# Editing a minibinder against a PemK/MazF family toxin

The starting design was a 72-residue minibinder that rested its first and third helices against the target, a type II toxin-antitoxin system PemK/MazF family toxin from Alphaproteobacteria.

Target sequence: MTLEPKVGWLLNYSYLWADDHRRGDEEGIKNRPCALVTATRREGDRIVAIVVPVTHSPPADPTTAIEIPAVTKARLGLDAQRSWIICNEANVFAWPGPDLRAAAGRTPPSVWFGPLPPKLATAARQKLLGFARAGRLRQVPRTE

Starting binder: MTEQERVLADLREITKGMQPAMAAKFMVPINRLSDPATSEAEKFQDRNELVVLFFEYEPELKAERAARGGNQ

Predicted structure:
């Protein structure tokens, strides 16, 4: 069964923060929701994906992030703590990659929490693109 | 093979399915990222350019699908 990427959805992922990678870490510390912001697709073959992390840590610079509304968090089955999509760094990997994780409590088992609202997904994609155009997007490539 | 080398190898294969003008745009940063003479600061910028191209490629794929007779 082929796992198809769903751009604009949250998935469970062993995200590696750019600061941790710079210090030499090769693995993420824990699984977290991440938004799939884009995936290149060749017809039926290779896919390179980009994900951005969700965190409970308020960003020091609010322009780097988008807060997820509480109603969206409830709909996706996430906890009630405030959360932000961090858009000035990303992990890049060959899809589906070894860092995808099953999201807890899903029946049947799935890596997906569910879709972000379209306007929120677009805003996250546009913010990441803005950092990339400015040459300010930090990226961590992940292995197979 | 390093993590970056694996991603670049996959990107080279992906460009083979693109329209020639778009593939040419991708190959510029891909080749610079593969070149040992490229500095780390330049590579940082090349990786950012690749992300910009990812977003441009999405419209090309949409246009290609429409041209095959899939009016929406």
């Amino acid at each position: 069964m082929t796992l198809e990427p769903k751009v604009g959805w949250l998935l469970n992922y062993s995200y590696l923060w750019a600061d941790d990678h710079r210090r030499g870490d090769e693995e993420g510390i824990k699984n977290r929701p991440c938004a799939l912001v884009t995936a290149t697709r060749r017809e039926g073959d290779r896919i390179v994906a980009i994900v951005v992390p969700v965190t409970h840590s308020p960003p020091a610079d609010p322009t780097t992030a988008i807060e997820i509304p509480a109603v969206t968090k409830a709909r996706l089955g996430l906890d009630a703590q405030r959360s932000w999509i961090i858009c000035n760094e990303a992990n890049v990997f060959a899809w589906p990659g070894p860092d995808l994780r099953a999201a807890a409590g899903r029946t049947p088992p799935s890596v997906w929490f569910g879709p972000l609202p379209p306007k929120l997904a677009t805003a996250a994609r546009q913010k990441l693109l803005g950092f990339a155009r400015a040459g300010r997007l930090r990226q961590v490539p992940r292995t197979e | 093979m390093t993590e970056q080398e694996r991603v670049l190898a996959d990107l080279r294969e992906i460009t083979k399915g693109m329209q020639p003008a778009m593939a040419a745009k991708f190959m510029v940063p891909i080749n610079r990222l593969s070149d040992p003479a490229t500095s780390e600061a330049e590579k940082f910028q090349d990786r950012n350019e690749l992300v910009v191209l990812f977003f441009e490629y999405e419209p090309e794929l949409k246009a290609e699908r429409a041209a095959r007779g899939g009016n929406q």

Binder helix 1 ran past the target's Arg46, Val48 and C-terminal tail. Helix 3 lay across the target's strand residues Thr38, Thr40 and Ile50, the helix containing Arg125 to Arg133, and the following loop.

All structures and effects on binding were computed, not measured. Each design was compared with the reference, the best design up to that point, and its edits were kept only if it improved on that reference.

## Glutamate 58 to aspartate

Once glutamate 58 in helix 3 became aspartate, the binder was predicted to grip the target about as tightly as the reference did. The shorter acid kept the hydrogen bond to target Thr38 but lost the salt bridge to Arg125, suggesting that this bridge was dispensable.

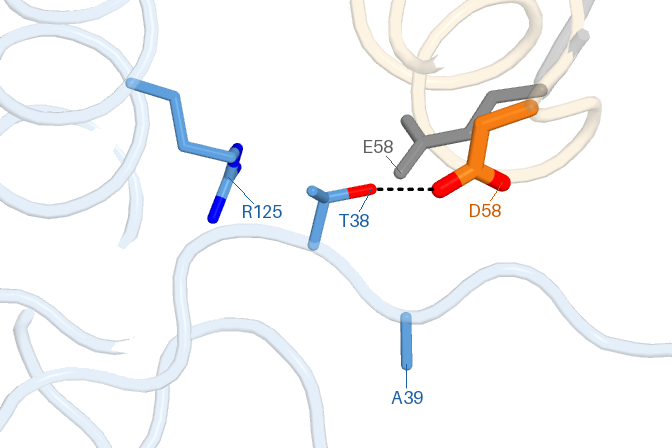
Glutamate 58 to aspartate beside target Thr38 and Arg125, with the old side chain gray, the new one orange and target residues blue. Here and below, any dashes link polar atoms that lie close in one sampled model; the text follows the consensus of the predictions, so the two can differ.

## Aspartate 10 to histidine

With aspartate 10 in helix 1 changed to histidine, predicted affinity stayed about level. Histidine gave up the salt bridge to target Arg46 but still lay against that residue and also reached Ala94. The added contact may have offset the lost charge pairing.

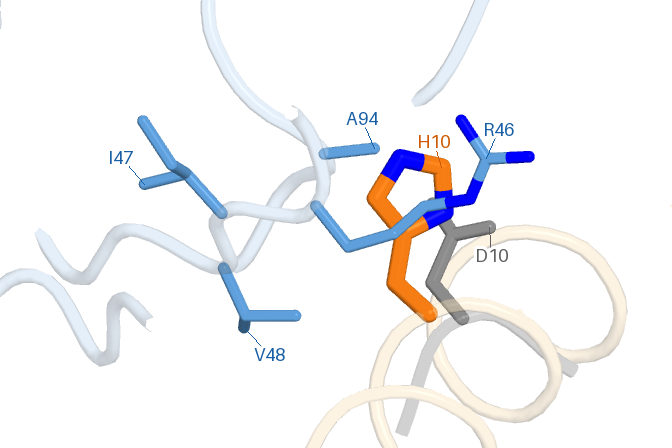
Aspartate 10 to histidine beside target Arg46 and Ala94.

## Valine 51 to tryptophan and glutamate 58 to tyrosine

For valine 51 to tryptophan with glutamate 58 to tyrosine, computed binding was far lower. No reliable bound arrangement emerged. Val51 had nestled among target Ile50, Ala132 and Leu137, where a large ring might not fit, but either helix 3 edit could have been responsible.

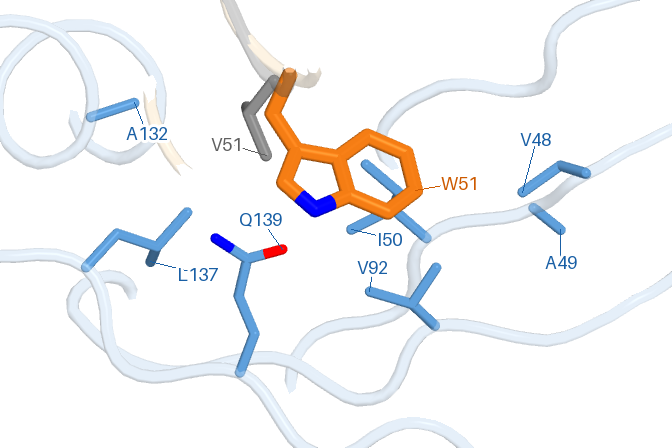
Valine 51 to tryptophan, laid onto the earlier design's pose, among target Ile50, Ala132 and Leu137.

## Glycine 17 to threonine

The glycine 17 to threonine variant was modelled as about as good a binder as the reference. This helix 1 glycine had only grazed target Arg42, whereas threonine formed hydrogen bonds with Arg41. Such bonds compete with water, which may explain the lack of gain.

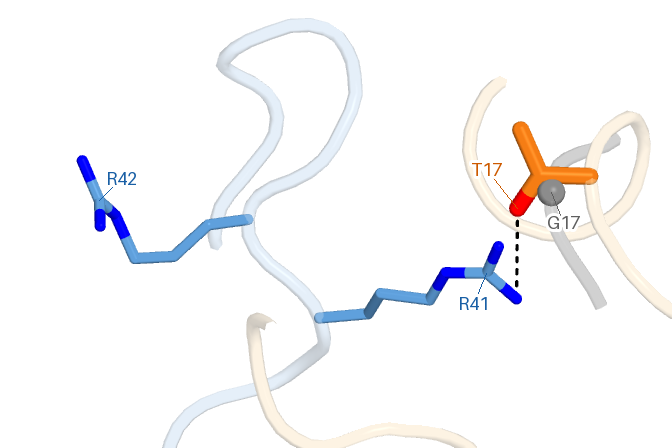
Glycine 17 to threonine beside target Arg41 and Arg42.

## Glutamine 45 to asparagine

Once glutamine 45 in helix 3 was shortened to asparagine, the expected grip remained about the same. Glutamine had hydrogen-bonded to the backbone of target Gly135, while asparagine made no lasting contact. That bond apparently contributed little.

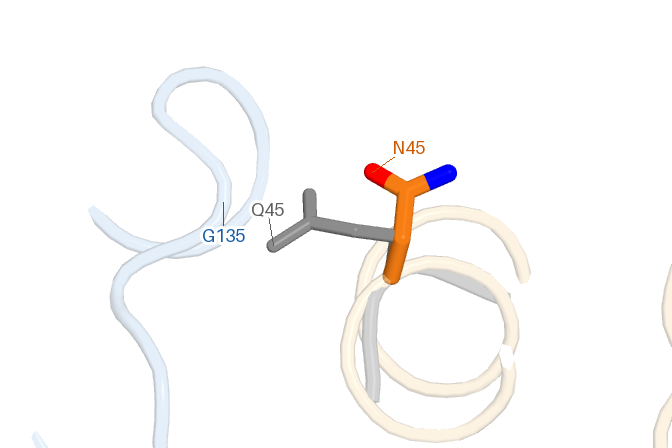
Glutamine 45 to asparagine near target Gly135.

## Phenylalanine 55 to tyrosine

On changing phenylalanine 55 to tyrosine, predicted affinity decreased. The helix 3 phenylalanine had fitted against target Thr38, Arg125, Leu128 and Leu129. Tyrosine retained only Leu129, and binder Glu58 lost its hydrogen bond to Thr38. The added hydroxyl probably suited this snug, largely nonpolar site poorly.

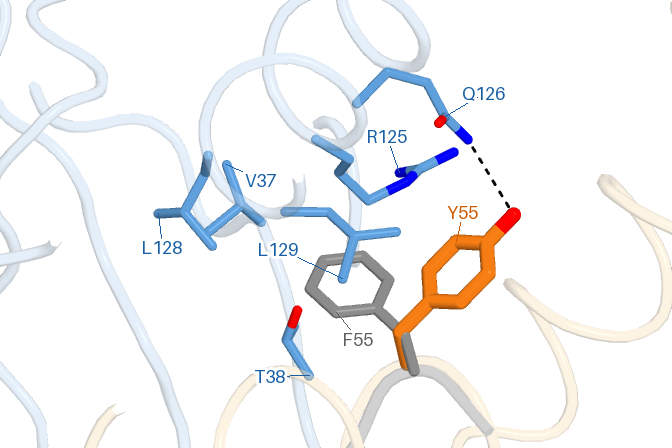
Phenylalanine 55 to tyrosine among target Thr38, Arg125, Leu128 and Leu129.

## Valine 51 to threonine

For valine 51 to threonine, computed binding was lower. Threonine stayed against target Ala132 and Leu137 and hydrogen-bonded to Gln139, but lost Ile50. Since the two side chains are similar in size, putting a hydroxyl in a hydrophobic patch was the likely cost.

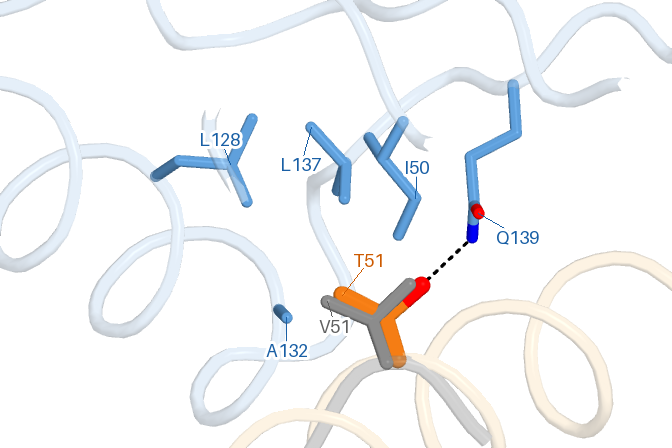
Valine 51 to threonine among target Ile50, Ala132, Leu137 and Gln139.

## Glutamate 3 to aspartate

The glutamate 3 to aspartate variant was predicted to bind about as well as the reference. At the start of helix 1, aspartate kept target Arg142 and Thr143 and added Pro141. Elsewhere, binder Phe54 lost touch with Val48 and Ile50, so gains and losses may have balanced.

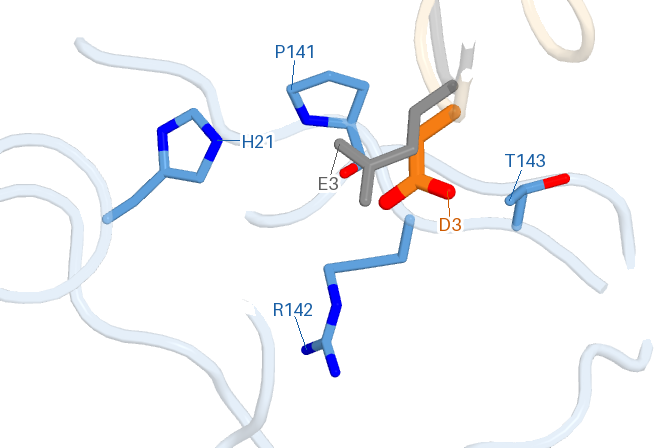
Glutamate 3 to aspartate beside target Pro141, Arg142 and Thr143.

## Leucine 11 to asparagine and glutamate 58 to aspartate

Once leucine 11 became asparagine and glutamate 58 became aspartate, the modelled grip was looser than the reference's. The binder shifted: position 11 in helix 1 left target Val48 and merely brushed Arg42, while Asp58 held no stable contact. Asp58 alone had been tolerated, which pointed to the loss of hydrophobic leucine, although a joint effect remained possible.

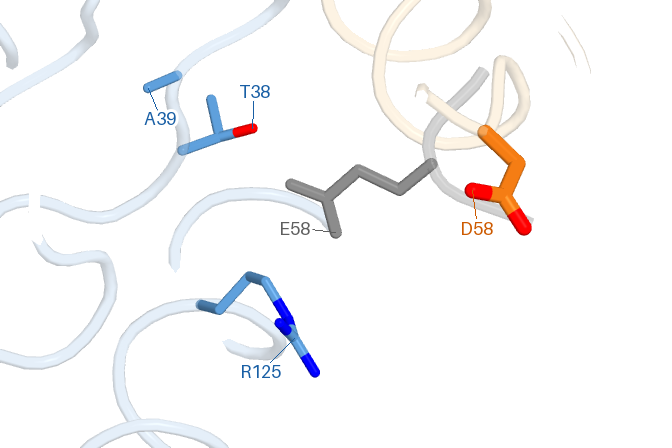
Glutamate 58 to aspartate near target Thr38 and Arg125.

## Isoleucine 14 to tyrosine

With isoleucine 14 in helix 1 changed to tyrosine, predicted affinity fell. Isoleucine had leaned on target Arg46 and Val48, whereas tyrosine met Thr40 and Arg42. Binder Phe54 also lost Thr40, Val48 and Ile50, suggesting that the bulky ring disturbed neighboring packing.

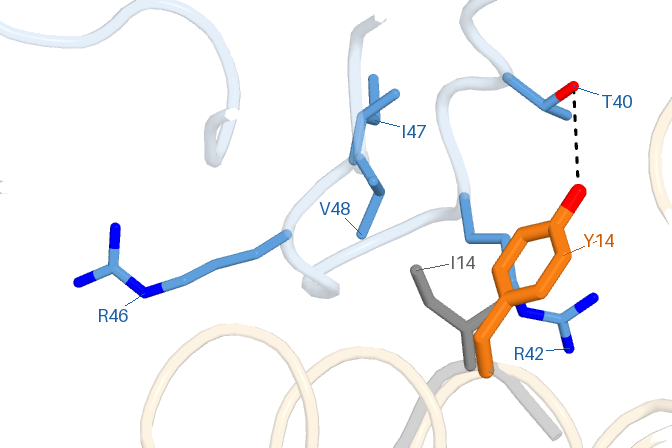
Isoleucine 14 to tyrosine among target Thr40, Arg42, Arg46 and Val48.

## Valine 7 to isoleucine

For valine 7 to isoleucine, computed binding was higher. The helix 1 valine had scarcely reached target Val48 and Arg142. Isoleucine, longer by one carbon, settled against Val48, Val92 and Pro141, probably filling spare hydrophobic space. This design became the reference, and Ile7 was carried forward.

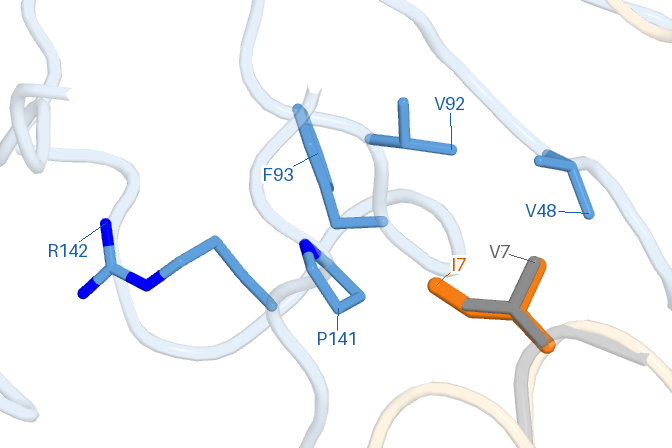
Valine 7 to isoleucine among target Val48, Val92 and Pro141.

## Phenylalanine 44 to arginine

The phenylalanine 44 to arginine variant was predicted to be a far worse binder than the reference. The helix 3 ring had covered target Arg136, Leu137 and Arg138, but arginine found no steady partner. Lost packing and a positive charge near the target's arginines were both plausible causes.

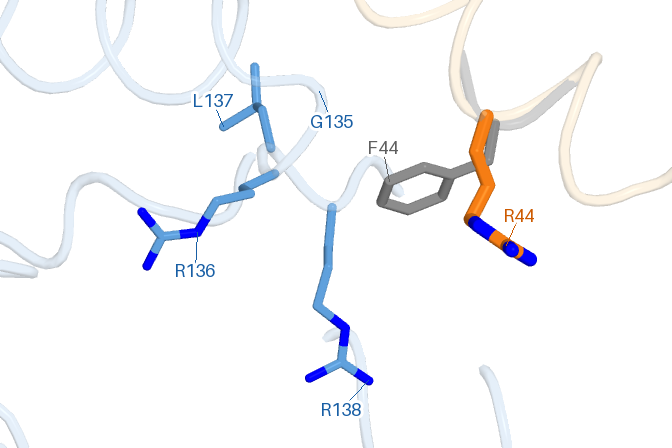
Phenylalanine 44 to arginine beside target Arg136, Leu137 and Arg138.

## Glutamate 3 to methionine and valine 52 to tryptophan

Once glutamate 3 became methionine and valine 52 became tryptophan, the expected grip was far looser. The complex could not be modelled with confidence. Glu3 had touched the target's tail, and Val52 in helix 3 had sat against Leu129, Ala132 and Arg133. Tryptophan may have crowded that helix, but neither edit was tested alone.

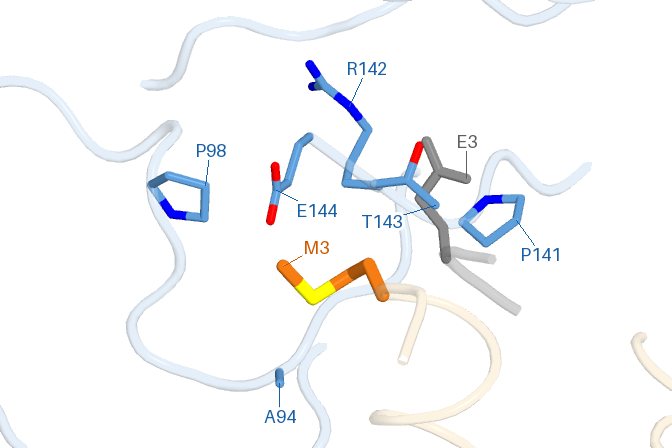
Glutamate 3 to methionine near target Pro141, Arg142 and Thr143.

## Aspartate 10 to histidine and arginine 47 to tryptophan

On changing aspartate 10 to histidine and arginine 47 to tryptophan, predicted affinity increased. His10 again traded the salt bridge for contact with target Arg46 and Ala94, and Trp47 in helix 3 preserved the backbone hydrogen bond to Gln139. Binder Glu13 gained a salt bridge to Arg42, and Phe54 reached Ala39.

Removing Arg47 may have eased repulsion from this arginine-rich surface. However, Trp47 was never tested alone, and His10 had been neutral only in a binder lacking Ile7, so the credit could not be divided. Both edits were carried into the new reference.

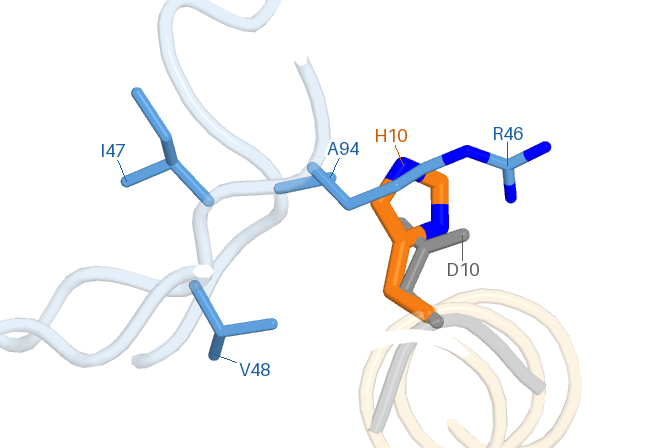
Aspartate 10 to histidine near target Arg46, Val48 and Ala94.

## Phenylalanine 54 to leucine

For phenylalanine 54 to leucine, computed binding was far lower. The helix 3 ring had spanned target Thr38, Ala39, Thr40, Val48 and Ile50, of which leucine kept only Thr40. The binder also lost the Glu13 salt bridge and the Trp47 backbone hydrogen bond, so the cost may have arisen beyond the edited site.

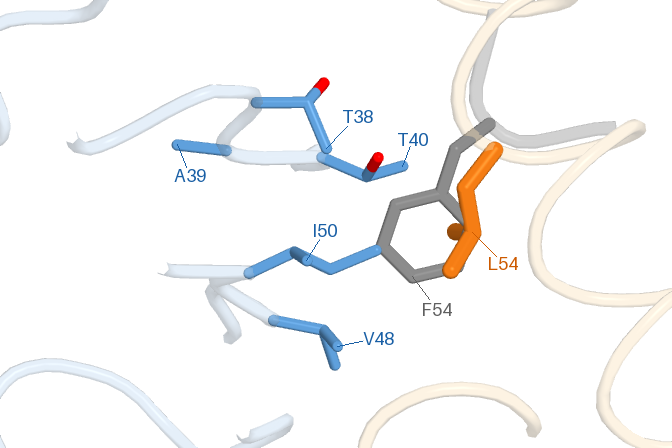
Phenylalanine 54 to leucine beside target Thr38, Thr40, Val48 and Ile50.

## Leucine 11 to methionine

The leucine 11 to methionine variant was modelled as a far worse binder than the reference. Methionine still touched target Val48, and the only loss was between binder Phe54 and target Ala39. These contacts did not explain so large a drop.

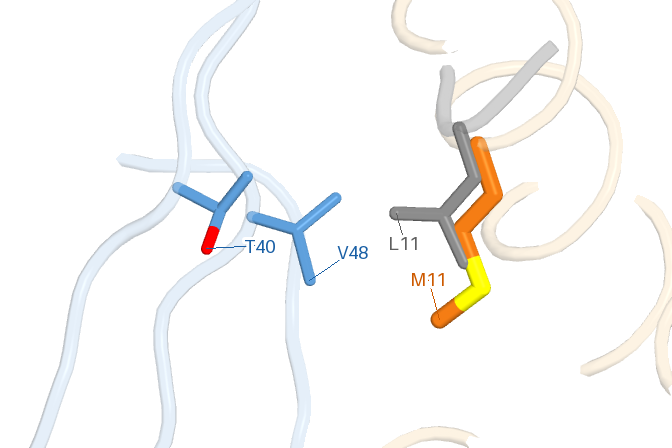
Leucine 11 to methionine near target Thr40 and Val48.

## Phenylalanine 54 to glutamine

Once phenylalanine 54 became glutamine, the predicted grip was about as tight as the reference's. Like leucine, glutamine touched only target Thr40, but it added a hydrogen bond there, and the Glu13 and Trp47 interactions survived. These differences may have compensated, and the ring itself was apparently not essential.

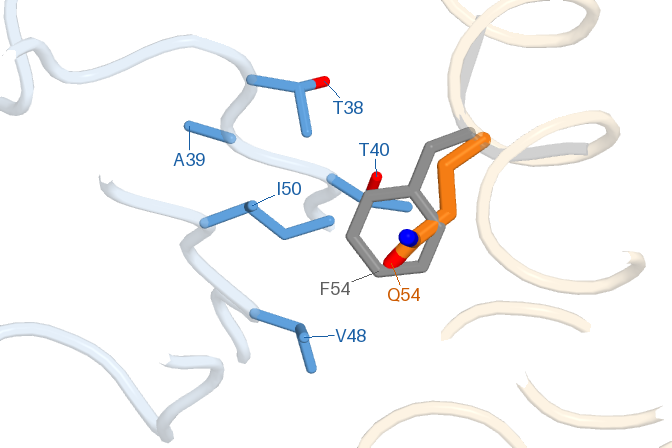
Phenylalanine 54 to glutamine beside target Thr40, Val48 and Ile50.

## The resulting complex

The best design overall combined valine 7 to isoleucine, aspartate 10 to histidine and arginine 47 to tryptophan. It was predicted to bind far better than the starting design, with a confidently modelled interface.

Final binder: MTEQERILAHLREITKGMQPAMAAKFMVPINRLSDPATSEAEKFQDWNELVVLFFEYEPELKAERAARGGNQ

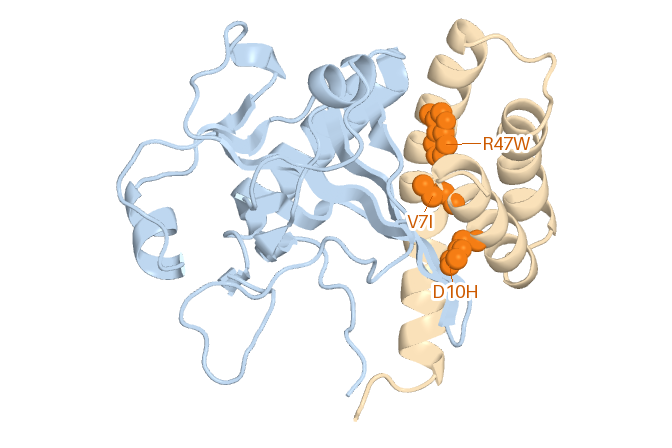
The whole final complex, with the target pale blue, the binder pale orange and the side chains that differ from the start as orange spheres.

## What this target wants from a binder

The predictions favored closely fitted hydrophobic side chains. On binder helix 1, these were Ile7, Leu11 and Ile14 around target Val48, with Ile7 extending to Val92 and Pro141. On helix 3, they were Phe44 over the target's Arg136 to Arg138, Val51 against Ile50 and Leu137, and Phe55 against Leu128 and Leu129. His10 and Trp47 were favored as a pair, and binder position 54 accepted phenylalanine or a hydrogen-bonding glutamine, but not leucine.

Polar contacts at binder positions 3, 17, 45 and 58 tolerated modest changes without predicted gain. The predictions argued against hydroxyls at 51 and 55, tyrosine at 14, arginine at 44 and methionine at 11. Asparagine at 11 and tryptophan at 51 or 52 also looked unfavorable, although each was seen only alongside another edit.